How does an antibody grip a sheet whose exposed side chains mix carboxylates, which are costly to take out of water, with aromatic and aliphatic groups? That is the problem posed by this site on a regulator of ribonuclease activity B domain-containing protein from Betaproteobacteria.

Target: MTRYIDFTFLFAEPDEAEAFADDCAELEYQVDISEYDGDDDRYGWIAIVTLKMEPHSAPMTAAEIAMRGFATRHGGRYAGWA

Starting Fv: VH: QVQLVQSGAEVKKPGSSVKVSCKASGGTFRSNETSWVRQAPGQGLEWMGWIGHKKGKTNYAQKFQGRVIITADESSNTAYMELNSLKSEDTAVYYCAKPAYMVNNEGVPIPLGLLDIWGQGTMVTVSS VL: DIVLTQTPLSLPVSLGDQASISCRSSQSFDLWPSSNRLHWYLQKPGQSPKLLIYKVSIPHSGVPDRFSGSGSGTDFTLKISRVEAEDLGVYFCSQGDPSTPYTFGAGTKLELK

A model of the two together, with the target as the first chain:
């Protein structure tokens, strides 16, 4: 059953999150960037990509791989989904 | 349970300023952000701005930019909202509120875009 | 900026009636990743707002099952299957994404005929 899935990425600096968003835009993914208010001081920024798909599906795995690559390129970290 | 207790009602003259306090107490104080929302009598809710307590970063709604100053005192768990150059249309109940979060599969808090815990409100009356 | 338009602004009812409150967004949430960030609050007289339903359809803790939320795109609905006296007050829809300010509808006053 398809639904909206929020994919979470953490960055130390806002320009890293913006560069990640630019890469995601090539796949027509929109990214919501905000200040990270968690306990890990290494990260100041959270980026959320919301996609509609079947959880644990091949499309989800493909999206995760692509976005993790984008995040790693810019010093970010894939931090889970919901 | 976290509770937000606000300072008492105030009566002000046009052109003056008001500073409302919002003290958090009880429970686990996990959110380091405070938002301010006002409600004119018989009217809807209007978000004014927020402050992140940890870094002190503020974000103000465009309508209030230049008139509102939101601050926080981390040592006392208190946030403040100051509104300057008061006008009669600023007569309202002023609320502080804290955002809700949910936790994803790796334990990371994700903001929900809603305000869960609200203070009791502070009536500010501006009249000549 | 997103505008939330609620209808009706006033909803007179008798106790036991069904009630339906509409919230329309100026932008389609189906095309926007934040579509599941549409929420409902109830403000009883003399009280601060209380969260009622979040993410379109999920009831907050302690909310009776007579409350239900639905919708997608630009059109969202709150329904009360049987109005009780404790349900009287003003209902607000709201939305917010993780990085932007909160937006509220103008409210719908549920009141006795």
């Amino acid at each position: 059953m398809t639904r909206y899935i929020d994919f979470t990425f953490l960055f130390a600096e806002p320009d890293e999150a913006e560069a990640f968003a630019d890469d995601c835009a090539e796949l027509e993914y929109q990214v919501d960037i905000s200040e990270y208010d968690g306990d890990d001081d290494r990260y100041g920024w959270i980026a959320i990509v919301t996609l509609k798909m079947e959880p644990h599906s091949a499309p989800m795995t493909a999206a995760e791989i692509a976005m993790r690559g984008f995040a790693t390129r810019h010093g970010g970290r894939y931090a889970g989904w919901a | 349970q976290v509770q937000l207790v606000q300072s008492g009602a105030e009566v002000k003259k046009p052109g003056s300023s008001v500073k409302v306090s919002c003290k958090a107490s009880g429970g686990t104080f996990r959110s380091n952000e405070t938002s301010w929302v006002r409600q004119a009598p018989g009217q809807g809710l209007e978000w004014m701005g927020w402050i992140g307590h940890k870094k002190g970063k503020t974000n103000y709604a465009q309508k209030f930019q230049g008139r509102v100053i939101i601050t926080a005192d981390e040592s006392s768990n208190t946030a403040y909202m100051e509104l300057n150059s008061l006008k009669s249309e600023d007569t309202a109940v002023y609320y502080c509120a804290k955002p809700a979060y949910m936790v994803n599969n790796e334990g990371v808090p994700i903001p929900l875009g809603l305000l869960d815990i609200w203070g009791q409100g502070t009536m500010v009356t501006v009249s000549s | 900026d997103i505008v939330l338009t609620q209808t009706p602004l006033s909803l007179p009812v008798s106790l036991g009636d069904q009630a339906s409150i509409s919230c329309r967004s100026s932008q389609s949430f189906d095309l926007w990743p934040s579509s599941n960030r549409l929420h409902w609050y109830l403000q009883k007289p003399g009280q601060s707002p209380k969260l009622l339903i979040y993410k379109v359809s999920i009831p907050h803790s302690g909310v009776p099952d007579r409350f239900s939320g639905s919708g997608s795109g630009t059109d969202f609905t709150l329904k009360i299957s049987r109005v009780e006296a404790e349900d009287l007050g003003v209902y607000f829809c709201s939305q917010g994404d993780p990085s932007t300010p909160y937006t509220f509808g103008a409210g719908t006053k549920l009141e006795l005929k």

All structures and outcomes here are computed rather than measured, and real binding may differ. Binder residues are prefixed VH or VL and numbered sequentially along each chain; unprefixed residues are the target's. The parent sequence is the best design so far.

## Trial 1

VH I110 grazes T8, I48 and A82, VL W32 grazes Q30, and VL D97 lies near the like-charged D32. After VH I110->Y, VL W32->T and VL D97->S, does the antibody bind more or less avidly?

More avidly, by prediction, and all three substitutions are kept. The tyrosine hydrogen-bonds to D6 and packs against I48 and A82, while the threonine makes no lasting contact. The serine probably relieves repulsion, though no substitution can be credited alone.

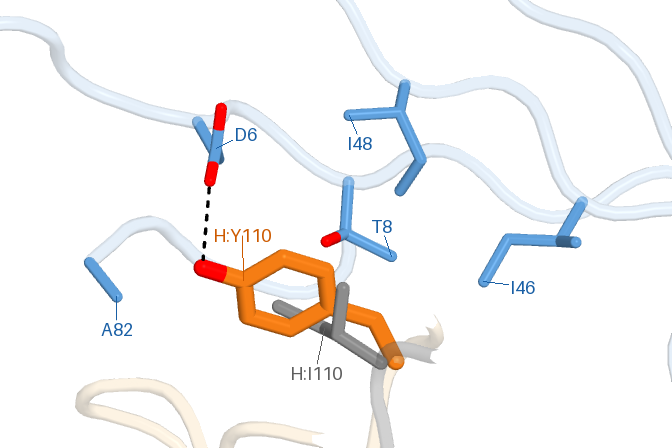
VH I110->Y beside D6, I48 and A82, with the old side chain gray, the new one orange and target residues blue. Only one of the repeated predictions is pictured each time, with dashes for its possible hydrogen bonds; the text goes by what most predictions agree on, which may be fewer bonds.

## Trial 2

VH K54 touches D37 and hydrogen-bonds to the G38 backbone; VH V108 rests on A79. If VH K54->L and VH V108->I were the only changes, would binding remain the same?

Yes, predicted binding is about level, and the parent sequence stays. The leucine loses the lysine's contacts and the isoleucine adds Y36, so losses and gains may cancel.

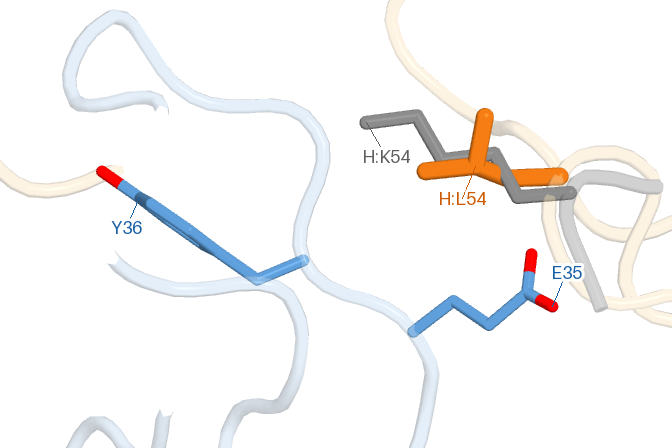
VH K54->L near E35 and Y36, with the old binder overlaid on the new pose.

## Trial 3

VL S35 brushes Q30, VL I58 packs against Y4, and VL P98 skims S34. Are VL S35->Y, VL I58->L and VL P98->M together a gain-of-affinity change?

No, modelled affinity hardly moves, and none is kept. The methionine meets S34 and its backbone bonds to D32, perhaps offsetting the leucine's loss of Y4.

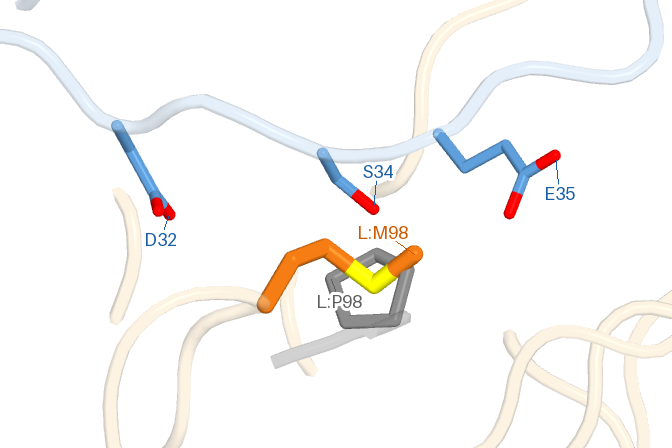
VL P98->M beside D32, S34 and E35.

## Trial 4

VH Y110 bonds to D6 and covers I48 and A82. VL R37 forms a salt bridge with D32, which VL S97 grazes. Which way does binding move with VH Y110->K, VL R37->K and VL S97->T?

Sharply downward in the prediction; the parent sequence stands. VH K110 pairs with D6 but loses A82, and the D32 bridge disappears. Matching a charge apparently cannot make up for these losses.

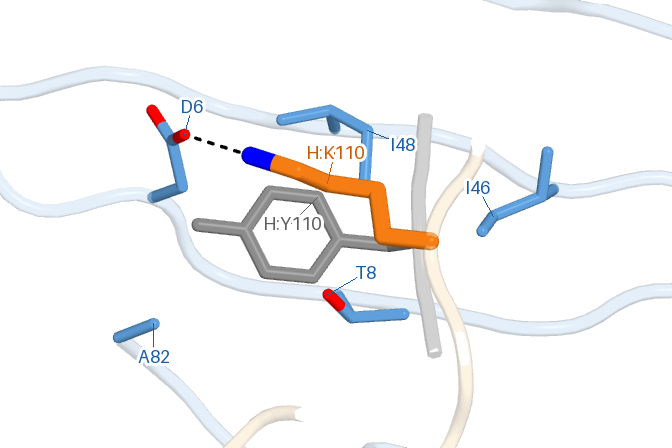
VH Y110->K among D6, I48 and A82.

## Trial 5

VH E33 and VL S34 lightly touch D37 and Q30 respectively, while VH Y110 spans D6, I48 and A82. Do VH E33->V, VH Y110->E and VL S34->G weaken the interaction?

Yes, it is predicted to weaken greatly, and they are dropped. No reliable pose emerges, but replacing a packed ring with a carboxylate beside D6 is a plausible cause.

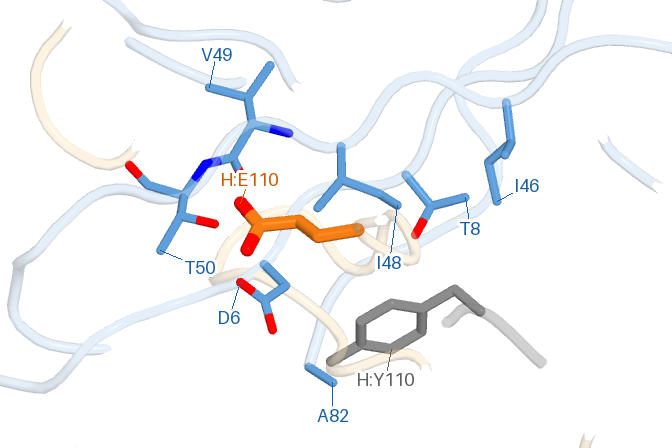
VH Y110->E laid onto the earlier pose, near D6, T8 and I48.

## Trial 6

VH E33 and VH G52 just reach D37, and VL I58 lies against Y4. On a budget for improvements only, does VH E33->H with VH G52->K and VL I58->F qualify?

It doesn't; computed binding is flat. The histidine bonds to D37, the lysine bridges E35 and D37, and the phenylalanine retains Y4. Desolvation and packing lost elsewhere may absorb the gains.

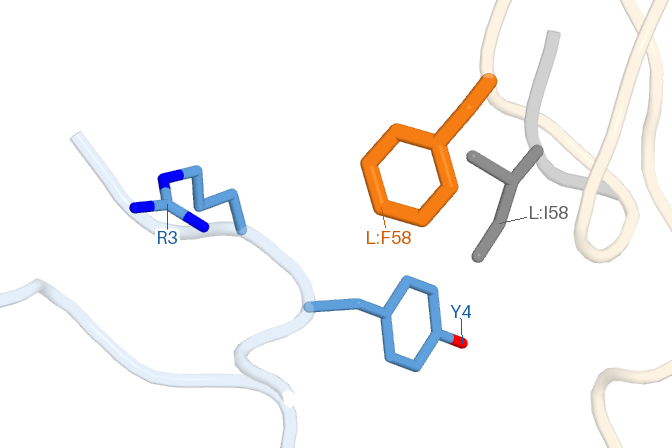
VL I58->F beside R3 and Y4.

## Trial 7

VL K55 makes a salt bridge with D6 and a hydrogen bond to T50. After VL K55->H, is binding more or less avid?

More avid, the prediction suggests, and the substitution joins the parent sequence. The histidine merely brushes Y4, so its own contacts do not explain the gain. The benefit may lie elsewhere: the VH K55 backbone now bonds to E35, VH K57 meets W45, and VH N104 bonds to T8.

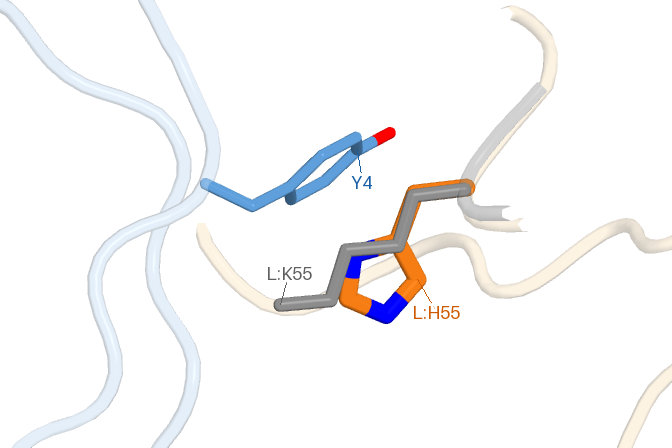
VL K55->H near Y4, with the old binder overlaid on the new pose.

## Trial 8

VL R37 pairs with D32. With VL R37->L as the only difference, would binding remain the same?

Yes, it is expected to stay similar, and the arginine is retained. The leucine finds no stable partner and the antibody adopts a different pose, which suggests that this salt bridge is dispensable.

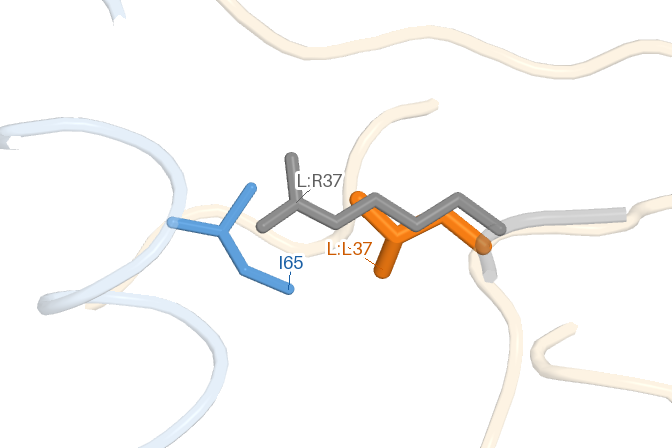
VL R37->L near I65, with the old binder overlaid on the new pose.

## Trial 9

VH G52 skims E35 and VH K57 rests on W45. VH N104 bonds to T8 and the A79 backbone while lying against G80 and W81. Do VH G52->L, VH K57->R and VH N104->R gain affinity?

No, predicted affinity falls steeply, and all are discarded. Without a dependable pose the cause is uncertain, but arginine may be too large for the asparagine's niche.

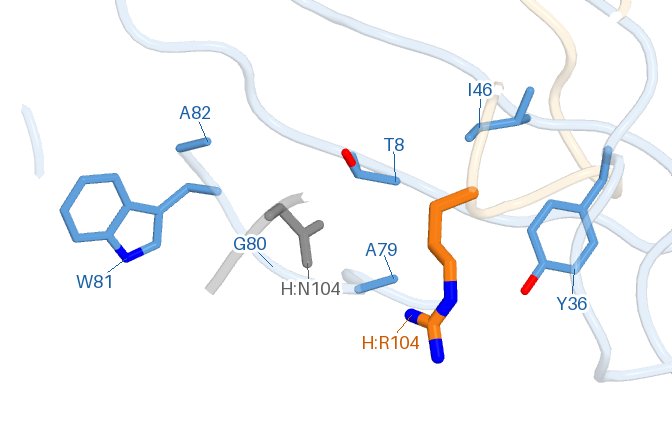
VH N104->R laid onto the earlier pose, near T8, A79, G80 and W81.

## Trial 10

VH Y110 engages D6, I48 and A82, VH L112 grazes D6, and VL H55 grazes Y4. In which direction do VH Y110->Q, VH L112->D and VL H55->R take binding?

Downward: modelled binding deteriorates, so the parent sequence holds. The glutamine bonds to T8 without the ring's packing, and the aspartate puts negative charge beside D6. Both probably hurt, despite the arginine's new bridge to D6.

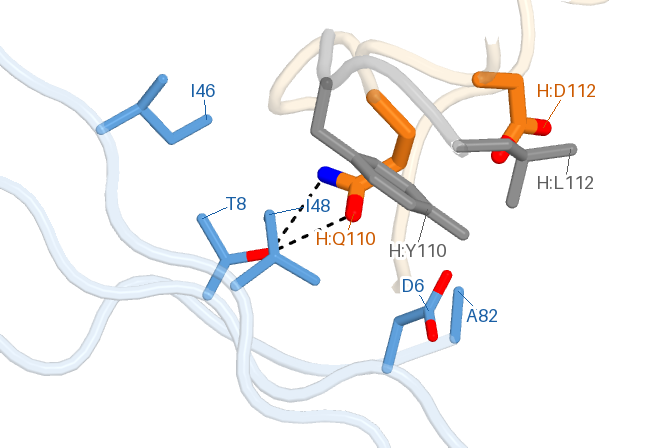
VH Y110->Q and VH L112->D around D6, T8 and I48.

## Trial 11

VL S99 hydrogen-bonds to D32 and the I33 backbone. Does VL S99->P weaken the interaction?

Yes, the computed interaction is weaker, and serine stays. Proline only brushes I33, probably because it has neither a hydroxyl nor a backbone NH to donate.

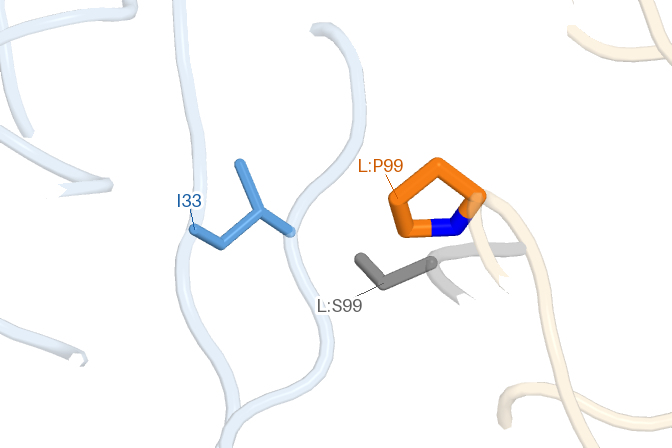
VL S99->P near I33, with the old binder overlaid on the new pose.

## Trial 12

VH N104 bonds to T8 and the A79 backbone, and VH E106 lies over A79 and G80. If only improvements can be afforded, does VH N104->D with VH E106->M qualify?

It doesn't; predicted binding drops a long way. The pose shifts, the aspartate keeps T8 but loses the A79 bond, and the methionine touches only A79. A likely factor is that aspartate cannot donate a hydrogen bond to a backbone carbonyl as asparagine can.

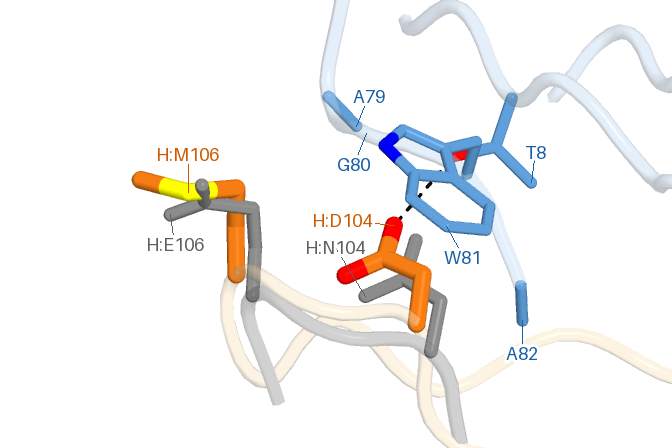
VH N104->D and VH E106->M beside T8, A79, G80 and W81.

## Trial 13

VH K57 contacts W45, VH E106 covers A79 and G80, and VL P33 touches Y29 and shares a backbone bond with K52. After VH K57->T, VH E106->F and VL P33->N, does the antibody bind more or less avidly?

More avidly, as modelled, and all three carry forward. The threonine bonds to E35 through both backbone and side chain, while the asparagine only grazes Y4 and K52. The phenylalanine covers A79 and G80 without a negative charge, which may suit this acidic target.

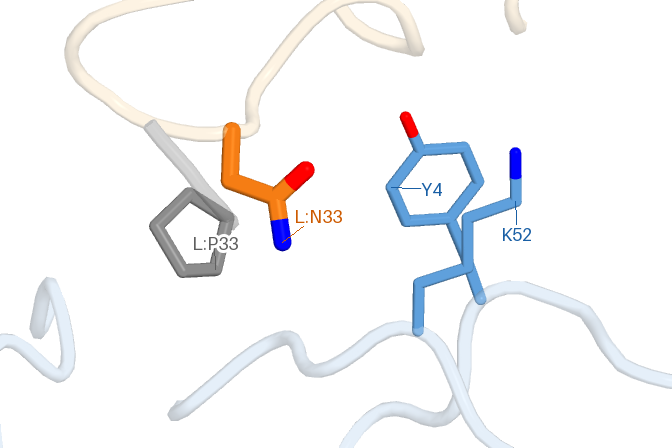
VL P33->N near Y4 and K52, with the old binder overlaid on the new pose.

## Trial 14

The VH G56 backbone bonds to E35, and VL P98 sits against D32 and I48. Would binding remain the same with just VH G56->P and VL P98->A?

No, it is expected to decrease, and neither is kept. The new proline loses the E35 bond, presumably for want of an NH, and the smaller alanine no longer reaches I48.

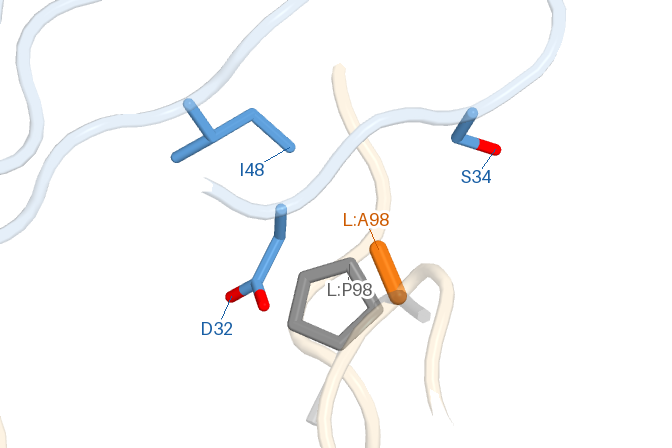
VL P98->A beside D32, S34 and I48.

## Trial 15

VH N32 hydrogen-bonds to D37, and VL N33 skims Y4 and K52. Is VH N32->G with VL N33->F a gain-of-affinity pair?

Yes, predicted affinity improves, and both enter the parent sequence. The glycine holds D37 through its backbone. The phenylalanine lies against E28 and Y29 and shares a backbone bond with Q30, plausibly anchoring its loop.

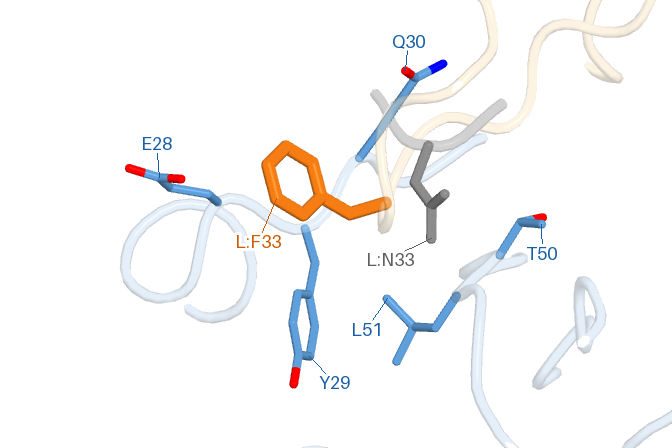
VL N33->F near E28, Y29 and Q30, with the old binder overlaid on the new pose.

## Trial 16

VH S31 brushes D37 and VH E33 brushes S34. VH K55 packs along E35, G44 and W45, with a backbone bond to E35. Which way does binding go with VH S31->E, VH E33->R and VH K55->Y?

Neither way appreciably, by prediction, so the parent sequence remains. The glutamate stays peripheral and the arginine bonds to S34. The tyrosine reproduces the lysine's contacts, suggesting that charge matters little there.

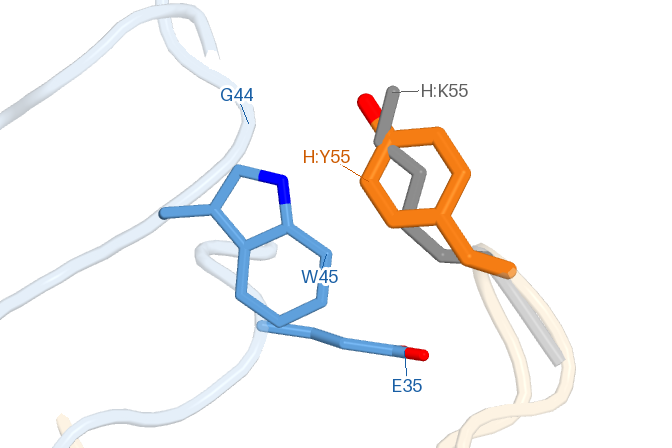
VH K55->Y beside E35, G44 and W45.

## Trial 17

The VH G32 backbone bonds to D37, VH G52 grazes E35, and VL R37 rests on Y4. Do VH G32->R, VH G52->Q and VL R37->Y weaken the interaction?

Yes, the modelled interaction weakens, and they are dropped. The new arginine bridges to D37 and the tyrosine meets Y4 and T50, but VH K54 and VH K55 lose their backbone bonds to E35. The nearby glutamine may disturb that loop.

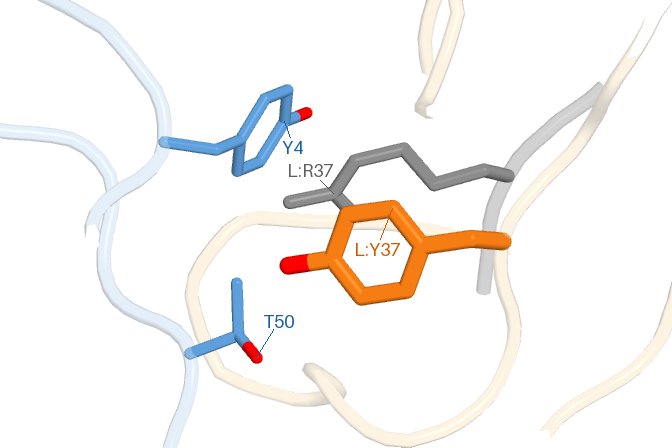
VL R37->Y beside Y4 and T50.

## What does this target want?

The best design comes from trial 15 and is predicted to bind far better than the start. It combines VH N32->G, VH K57->T, VH E106->F and VH I110->Y with VL W32->T, VL P33->F, VL K55->H and VL D97->S.

Final sequence: VH: QVQLVQSGAEVKKPGSSVKVSCKASGGTFRSGETSWVRQAPGQGLEWMGWIGHKKGTTNYAQKFQGRVIITADESSNTAYMELNSLKSEDTAVYYCAKPAYMVNNFGVPYPLGLLDIWGQGTMVTVSS VL: DIVLTQTPLSLPVSLGDQASISCRSSQSFDLTFSSNRLHWYLQKPGQSPKLLIYHVSIPHSGVPDRFSGSGSGTDFTLKISRVEAEDLGVYFCSQGSPSTPYTFGAGTKLELK

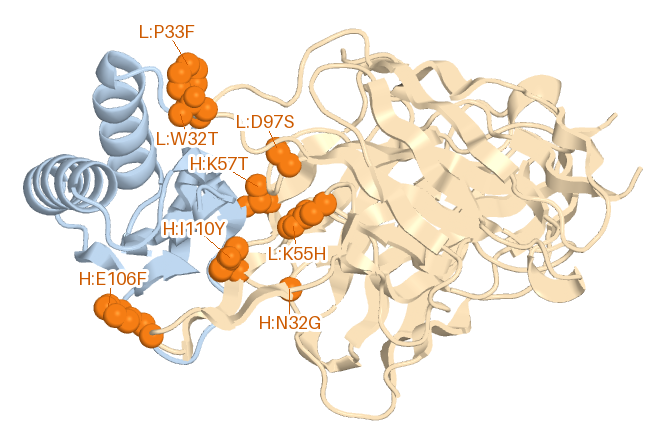
The final complex, with the target pale blue, the binder pale orange and side chains that differ from the start as orange spheres.

The predictions favor aromatic packing at three places, though each ring arrives alongside other substitutions: VH Y110 over I48 with a bond to D6, VH F106 over A79 and G80, and VL F33 against E28 and Y29.

They also favor compact, neutral hydrogen-bond donors. VH N104 and VH N105 hold the strand carrying A79 and W81, VL S97 and VL S99 meet D32, and the backbone from VH K54 to VH T57, aided by the threonine hydroxyl, cradles E35.

They disfavor acids near D6 or at VH 104, proline at VL 99 and possibly VH 56, and loss of the ring at VH 110. Although the site is acidic, extra salt bridges bring no evident gain in predicted binding.